Interviewer: The target is a GAF domain-containing protein from Silicimonas sp., possibly just one domain of it, with this sequence: MQSNVDRRTGWISRGNSTSLCSVVRDHVGPVSINDLSSREDLTGAIERRRYGAVSYLGAPVFGPHGEVAGVLAAMTSVVHCWSRRERELVSDHAFLLSEQIMLGAALQTLKLLSRERTAFSTIN

The starting binder is a nanobody: DVQLQASGGGSVQAGGSLRLSCVASQNISFEVGAGWYRQVPGSQRERVALIFGGLLFPAGSVEGRFTISRDNAKNSIYLQMNNLKPEDSAVYYCRAADYGDYWGQGTQVTVSS

Folding the sequences together gives this model.
């Protein structure tokens, strides 16, 4: 299926060297590109080549140790000037996703510690 | 003309403490993303601590000795550096990452043994 959706948004759990997610990961911060045609360094990006992206808005989603675990992105098939509200929306949601990842990791640690305590107390 | 102004560096003996400060100009914000980085000549710049939204991510390389903080009312970030070691000697840079990418001029930290 050809993807040419001009309003595509989504969470990307990993980036690679052939995607615009790598720009966000290397920047370690949000990225706004109104017109990808001006970016000759990004002509190979999969979002551009395969999905016809012309504009891009991405924000990092952090894992528990401060690594960029994923990218929350919006893209369109036309030149688009990303408004302050659009940029804040993507950044705020990337923050919320990062919080959810950190909460999930903390809960998993608590579950492991609880199981070890239970196993230890029943040895006798 | 200076968008981020870093200060607070200096010379200190090993085991000592320093507090770095960084003030952003009115049109730059630390609210989305901010951080402290350091660089020794000839090496890559290393992230020391990061703020994203309300989350704080100190680097593992500083072993819990450094604390980043933010004061939005003063449009400032800080780095409290404790139990300093000679290997912490570097130029320290502050950063604001709010869809623009802004860096301070750097402040030298020198730790003698």
């Amino acid at each position: 299926m050809q993807s040419n959706v001009d309003r595509r948004t989504g969470w990307i759990s990993r980036g690679n060297s052939t995607s615009l997610c790598s720009v966000v990961r290397d920047h370690v911060g949000p990225v706004s590109i109104n017109d990808l045609s001006s970016r000759e360094d990004l002509t190979g990006a999969i979002e551009r080549r395969r999905y016809g992206a012309v504009s891009y808005l991405g924000a990092p989603v952090f894992g528990p140790h401060g690594e960029v675990a994923g990218v929350l992105a919006a893209m369109t098939s036309v030149v688009h000037c990303w408004s302050r509200r659009e940029r804040e929306l993507v950044s705020d949601h990337a923050f919320l996703l990062s919080e959810q990842i950190m909460l999930g990791a903390a809960l998993q640690t608590l579950k492991l510690l609880s199981r070890e305590r239970t196993a230890f107390s029943t040895i006798n | 003309d200076v968008q981020l102004q870093a200060s607070g560096g200096g010379s200190v003996q090993a085991g000592g403490s320093l507090r770095l400060s960084c003030v952003a100009s009115q049109n730059i914000s630390f609210e989305v993303g901010a951080g402290w980085y350091r660089q020794v000549p000839g090496s890559q710049r290393e992230r020391v601590a990061l703020i994203f939204g309300g989350l704080l991510f100190p680097a593992g390389s500083v072993e819990g000795r450094f604390t980043i903080s933010r004061d939005n009312a003063k449009n400032s970030i800080y780095l409290q550096m404790n139990n300093l070691k000679p290997e912490d000697s570097a130029v320290y840079y502050c950063r604001a990452a709010d869809y623009g990418d802004y860096w301070g001029q750097g402040t030298q930290v020198t730790v003698s043994s």

What does the site look like?

Designer: On the target, it runs from His27 through Ser32, across a strand and loop from Leu57 to Glu67, and along a helix from Arg87 to Met102. Numbering is sequential along each chain, not an antibody scheme. All structures and binding changes here are a model's predictions, not observations.

Interviewer: The first candidate has lysine in place of the nanobody's Tyr99, in CDR3. The tyrosine lies against target Pro30, Val31, Ser32, Leu57, Arg87 and Ser91, and hydrogen-bonds to the Arg87 backbone. Should I expect a boost in binding?

Designer: No, expect a large decline, with no reliable pose. A flexible, charged chain probably cannot fill the space as the ring does.

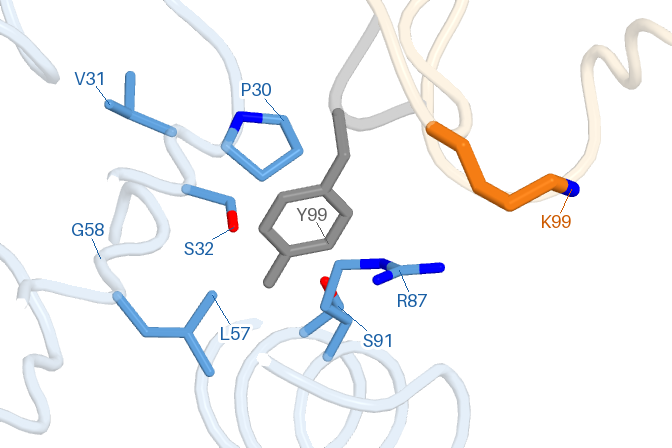
Lysine in place of Tyr99, overlaid on the earlier pose near target Pro30, Ser32 and Arg87, with the old side chain gray, the new one orange and the target blue. Each close-up shows one of several predicted models, with close polar atoms joined by dashes; the text follows the consensus of the predictions, so the two can differ.

Interviewer: Next is leucine in place of Phe52, a CDR2 residue resting on target Pro60, Phe62, Ala94 and Phe95. Is the verdict tighter, looser or the same?

Designer: Much looser, by prediction, and the pose becomes uncertain. Leucine is hydrophobic too, but this aromatic patch seems to need a broad, flat partner.

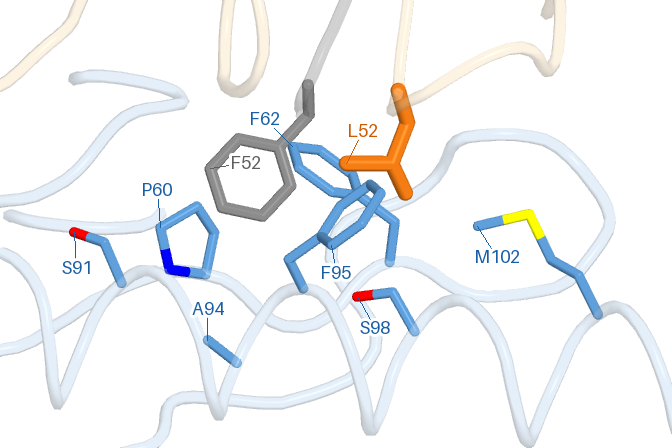
Leucine in place of Phe52, near target Pro60, Phe62 and Phe95.

Interviewer: Take threonine in place of Gly33, which sits in CDR1 without a steady target contact. Stronger or weaker?

Designer: Much stronger in the model, so it becomes the best design so far. Thr33 meets target Gly29. The nanobody's Val32 reaches target Ser91, and the backbones of its Ala97 and Tyr99 hydrogen-bond to target His27 and Pro30, respectively, though a little packing is lost elsewhere. The branched side chain may fill a gap and steady the loops.

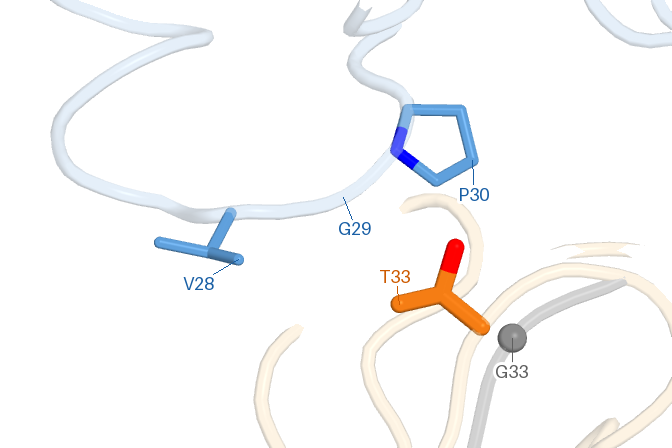
Threonine in place of Gly33, beside target Val28, Gly29 and Pro30.

Interviewer: With Thr33 kept, should I expect a boost from alanine in place of Asp101, which leans on target His27 from CDR3?

Designer: No, expect a decline. Alanine only grazes His27, and the neighboring Gly100 loses its backbone hydrogen bond to that histidine. Aspartate may help position this stretch of loop.

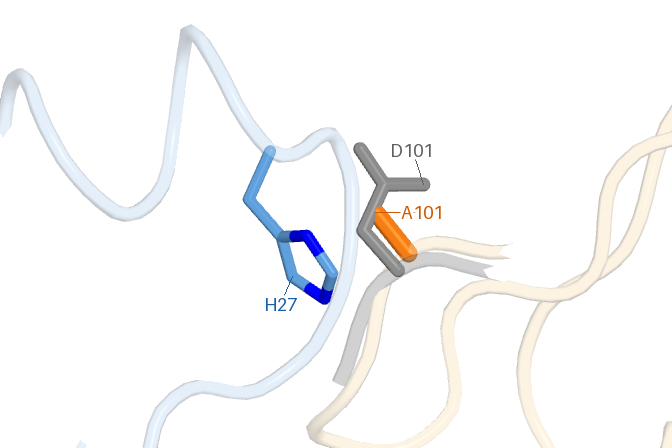
Alanine in place of Asp101, near target His27.

Interviewer: What is your verdict on valine in place of Tyr99, which touches target Pro30 through Ser32 and Arg87?

Designer: Far looser, the model says. Valine still touches Pro30, Ser32 and Arg87, but loses Val31 and the hydrogen bonds to the Pro30 and Arg87 backbones. It probably lacks the reach.

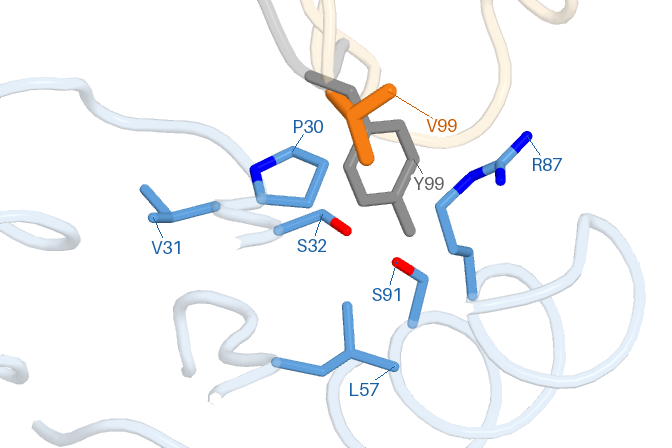
Valine in place of Tyr99, near target Pro30, Ser32 and Arg87.

Interviewer: Is alanine in place of Gly100, whose backbone bonds to target His27, stronger or weaker than the best design so far?

Designer: Predicted weaker. The bond goes, and alanine hardly meets His27. Glycine may permit a backbone shape that alanine resists.

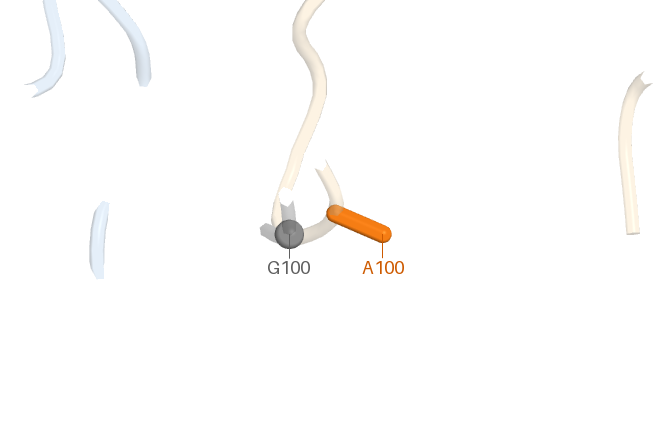
Alanine in place of Gly100, with no target residue close enough to draw.

Interviewer: Now isoleucine in place of Phe57, proline in place of Arg95 and glutamate in place of Asp98. Phe57, in CDR2, covers target Phe62, Gly66 and Met102. In CDR3, Arg95 hydrogen-bonds to target His27 and Val28, while Asp98 brushes target Pro30. Should I expect a boost?

Designer: No, expect a steep decline, with no dependable pose. Losing either the ring or the arginine's bonds could do it, but the edits cannot be separated.

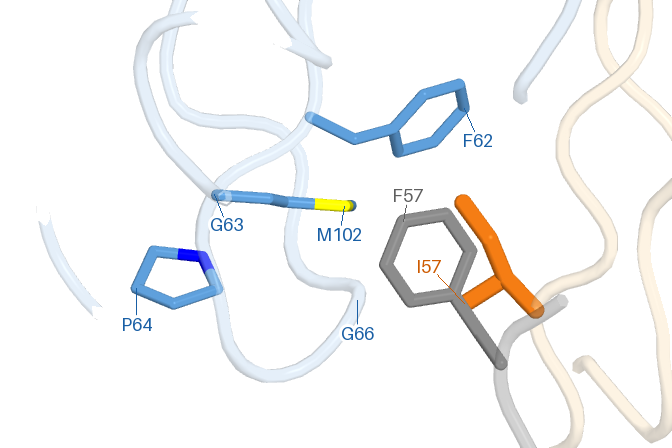
Isoleucine in place of Phe57, near target Phe62, Gly66 and Met102.

Interviewer: Another candidate has isoleucine in place of Leu50, tyrosine in place of Phe57 and threonine in place of Arg95. Leu50, in CDR2, touches target Val28 and Phe62, and the others have the contacts just described. Your verdict?

Designer: Much looser by prediction, without a trustworthy pose. Two edits are chemically mild, which casts suspicion on the loss of arginine without proving it responsible.

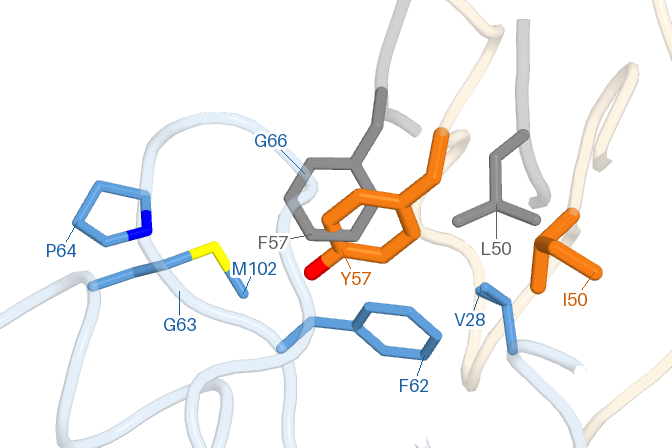
Tyrosine in place of Phe57 and isoleucine in place of Leu50, near target Val28, Phe62 and Met102.

Interviewer: How about isoleucine in place of Leu55, which lies in CDR2 against the target helix at Phe95, Ser98, Glu99 and Met102? Stronger or weaker?

Designer: Neither, it is predicted about on par, so leucine stays. Isoleucine touches the same residues, suggesting that this spot tolerates a different shape of similar size.

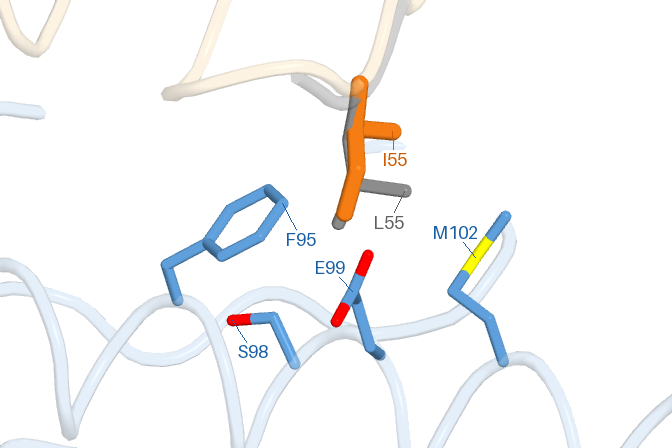
Isoleucine in place of Leu55, against target Phe95, Ser98, Glu99 and Met102.

Interviewer: Consider aspartate in place of Glu31, tyrosine in place of Arg95 and proline in place of Ala97. Glu31, in CDR1, forms a salt bridge with target Arg84, and the other two hydrogen-bond to target His27, with Arg95 also bonding to Val28. Should I expect a boost?

Designer: No, expect a large drop and no settled pose. Proline has no backbone hydrogen to donate, tyrosine cannot mimic arginine, and aspartate shortens the reach. Any of these might contribute.

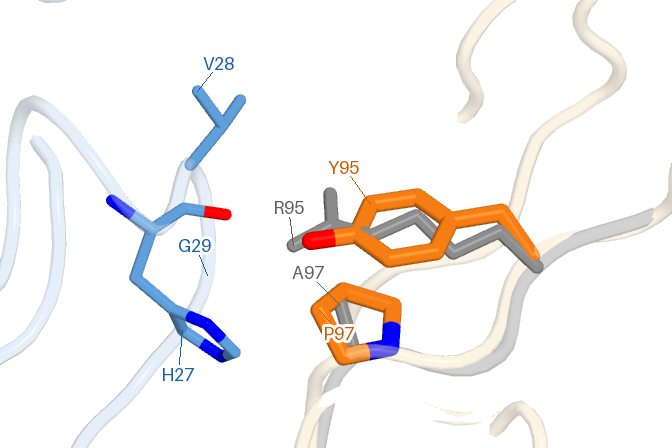
Proline in place of Ala97 and tyrosine in place of Arg95, overlaid on the earlier pose near target His27, Val28 and Gly29.

Interviewer: Give a verdict on valine in place of Thr33, which contacts target Gly29.

Designer: The same, by prediction, so threonine stays. Valine lightly brushes target Val28 through Pro30, Pro60 and Phe62. Some nanobody bonds to target His27 go, while Phe52 and Tyr99 gain packing. A small branched shape seems to matter more here than the hydroxyl.

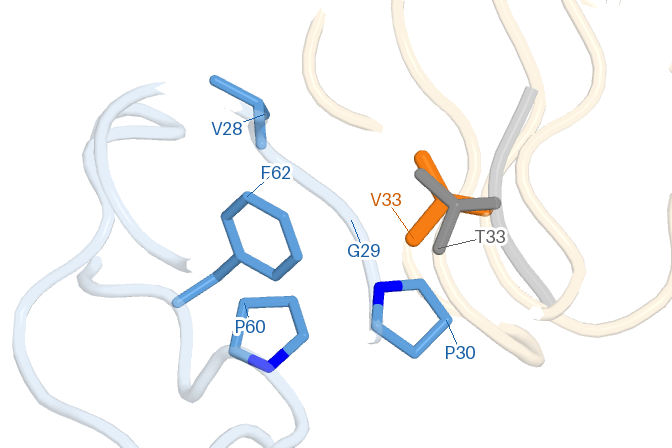
Valine in place of Thr33, near target Val28, Gly29, Pro30 and Phe62.

Interviewer: And serine in place of Arg95, the residue bonding to target His27 and Val28, with nothing else changed? Stronger or weaker?

Designer: Far weaker in the model, which finds no convincing pose. This isolates the arginine, whose long reach and hydrogen-bond donors probably secure that edge of the site. Its loss could also account for the earlier combinations that replace it.

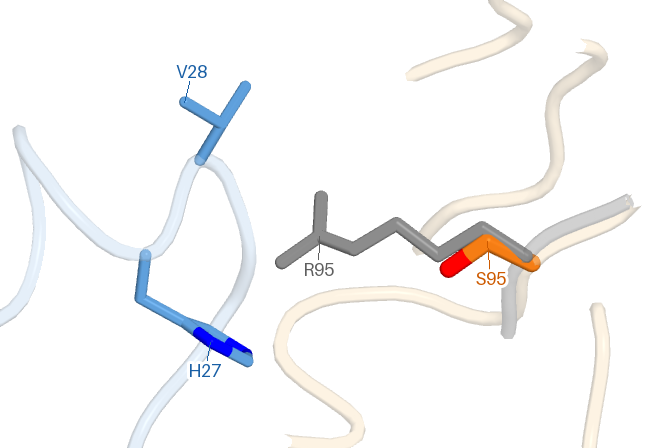
Serine in place of Arg95, overlaid on the earlier pose near target His27 and Val28.

Interviewer: Should I expect a boost from proline in place of Leu50, which sits against target Val28 and Phe62?

Designer: No, expect a sharp decline. Proline makes no lasting contact. The nanobody's Tyr99 gains some contacts but loses its backbone bond to target Pro30, and Phe52 leaves target Pro60. Proline likely both removes packing and distorts the backbone.

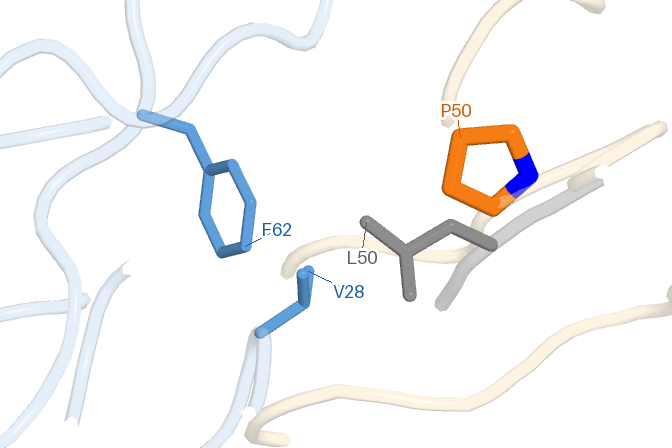
Proline in place of Leu50, near target Val28 and Phe62.

Interviewer: What is the verdict on arginine in place of Gly53, a CDR2 residue that just skims target Phe95?

Designer: Predicted tighter, making this the best design so far. Arginine lies against Phe95, hydrogen-bonds to target Ser91 and forms a salt bridge with target Asp92. Its hydrocarbon stem and positive tip appear to suit a helix with aromatic and acidic residues side by side.

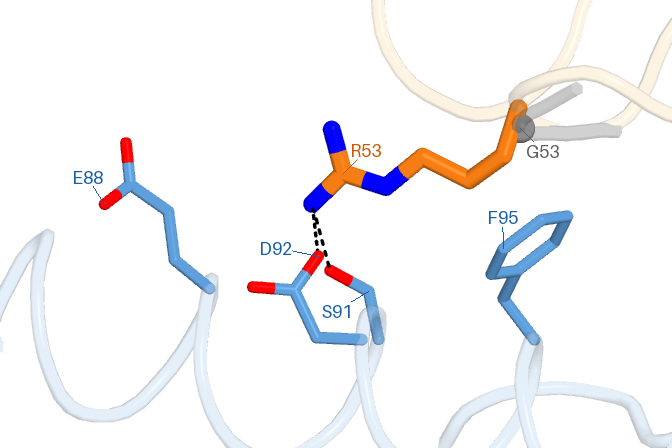
Arginine in place of Gly53, near target Ser91, Asp92 and Phe95.

Interviewer: Keeping Arg53, take threonine in place of Glu31, glutamate in place of Gly100 and alanine in place of Asp101. Glu31 now sits near the like charge of target Glu88, and the others contact target His27. Stronger or weaker?

Designer: Weaker, by prediction. Thr31 has no stable contact, and the other new residues scarcely reach His27. Any relief from charge repulsion may be outweighed by changes in CDR3, though no edit can be singled out.

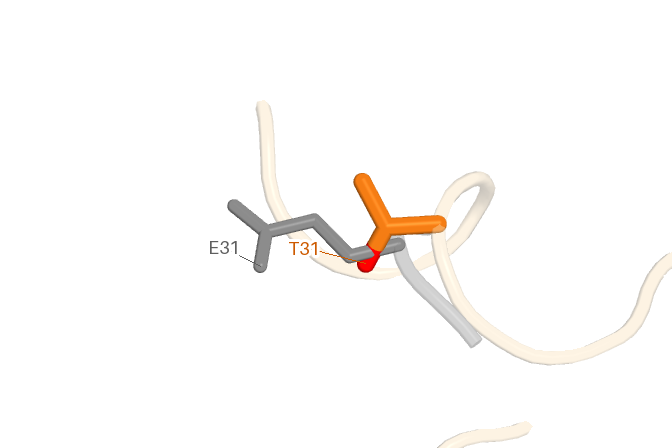
Threonine in place of Glu31, with no target residue close enough to draw.

Interviewer: With Arg53 present, should I expect a boost from valine in place of Tyr99, which still contacts target Pro30 through Ser32 and Arg87?

Designer: No, expect a large decline, this time without a reliable pose. The added salt bridge apparently cannot make up for the tyrosine.

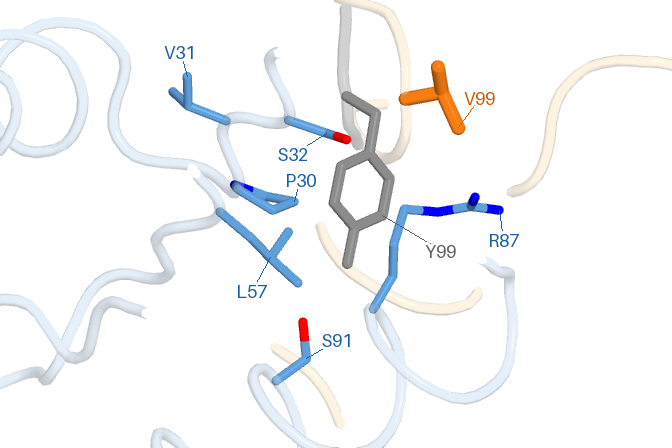
Valine in place of Tyr99, near target Pro30, Val31, Ser32 and Arg87.

Interviewer: On that same background, what is your verdict on alanine in place of Asp101, still resting on target His27?

Designer: About the same in the model, and it is not kept. Alanine again only grazes His27, and the nanobody's Gly100 again loses its bond. The contacts do not explain why the earlier penalty disappears, so the aspartate's value seems to depend on context.

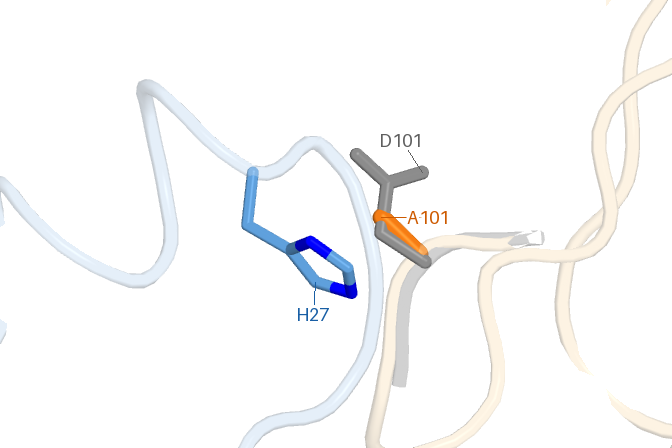
Alanine in place of Asp101 in the Arg53 design, near target His27.

Interviewer: Now serine in place of Leu50, valine in place of Phe52 and asparagine in place of Asp101. Leu50 touches target Val28 and Phe62, Phe52 covers the target's aromatic patch, and Asp101 meets target His27. Stronger or weaker?

Designer: Predicted far weaker. Ser50 loses steady contact, and Val52 keeps target Phe62 and Phe95 but not Pro60 or Ala94. Asn101 still meets His27. Shrinking two hydrophobic residues together is the likely cause.

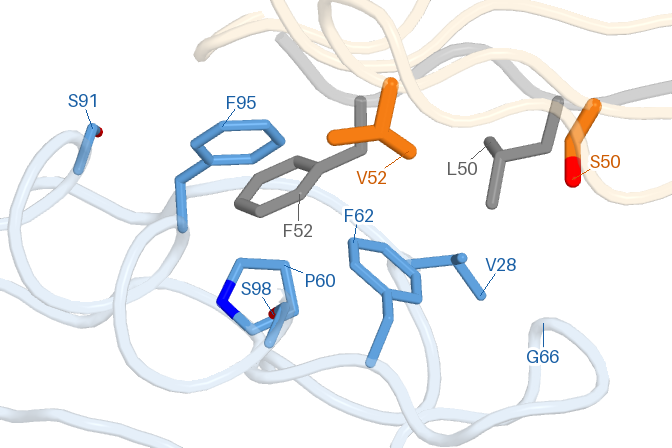
Valine in place of Phe52 and serine in place of Leu50, near target Val28, Pro60, Phe62 and Phe95.

Interviewer: Take leucine in place of Ile28, arginine in place of Phe30 and serine in place of Gly54. The first two, in CDR1, have no steady target contact, and Gly54, in CDR2, brushes target Phe95. Should I expect a boost?

Designer: Yes, a boost is likely, and these edits are kept. Arg30 forms salt bridges with target Glu88 and Asp92, while Leu28 stays clear and Ser54 only skims target Phe95 and Glu99. The nanobody's Val32 loses its packing, Glu31 settles against the target helix, and Thr33 trades target Gly29 for a bond to the Val28 backbone. Charge pairing is a plausible explanation, but Arg30 is not assessed alone.

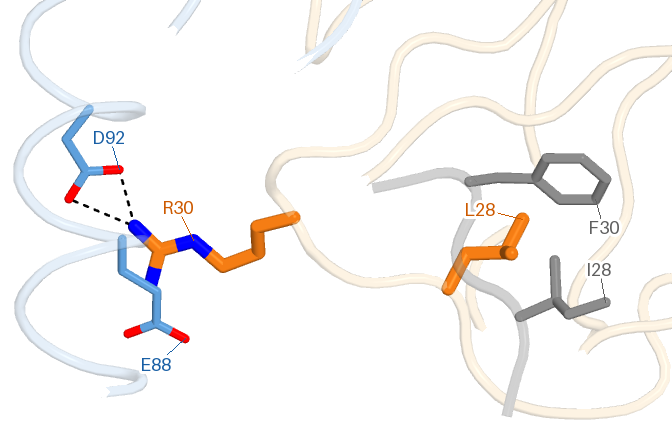
Arginine in place of Phe30 and leucine in place of Ile28, with the old binder overlaid on the new pose, near target Glu88 and Asp92.

Interviewer: Which design is best overall?

Designer: That one, carrying Leu28, Arg30, Thr33, Arg53 and Ser54. It has a confidently modelled interface and is predicted to bind far better than the start. Its sequence is: DVQLQASGGGSVQAGGSLRLSCVASQNLSREVTAGWYRQVPGSQRERVALIFRSLLFPAGSVEGRFTISRDNAKNSIYLQMNNLKPEDSAVYYCRAADYGDYWGQGTQVTVSS

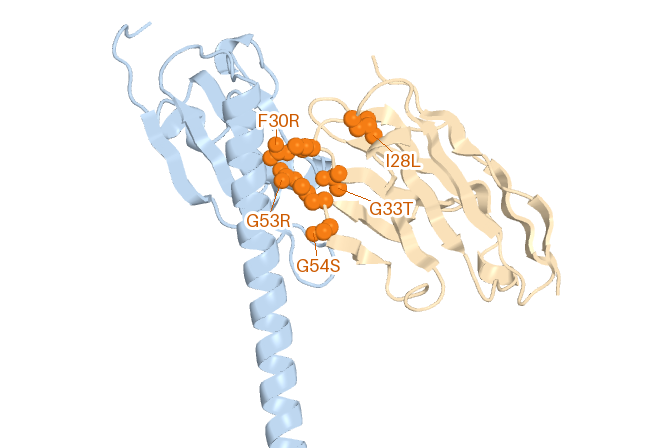
The whole final complex, with the target pale blue, the binder pale orange and side chains that differ from the start as orange spheres.

Interviewer: So what does this target want from a binder?

Designer: The predictions favor keeping the nanobody's Tyr99 against target Pro30 through Ser32 and Arg87, Phe52 against target Phe62 and Phe95, and Arg95 bonding to target His27. Leu50 and Phe57 add hydrophobic bulk nearby, though Phe57 is never changed alone.

They also favor a small branched residue at binder position 33 and positive charge facing target Glu88 and Asp92, supplied by Arg53 and, less certainly, Arg30. Binder position 55 accepts leucine or isoleucine, 100 prefers glycine, and 101 is sometimes forgiving. They argue against replacing the key rings with aliphatic side chains, giving up Arg95, or putting proline at binder position 50.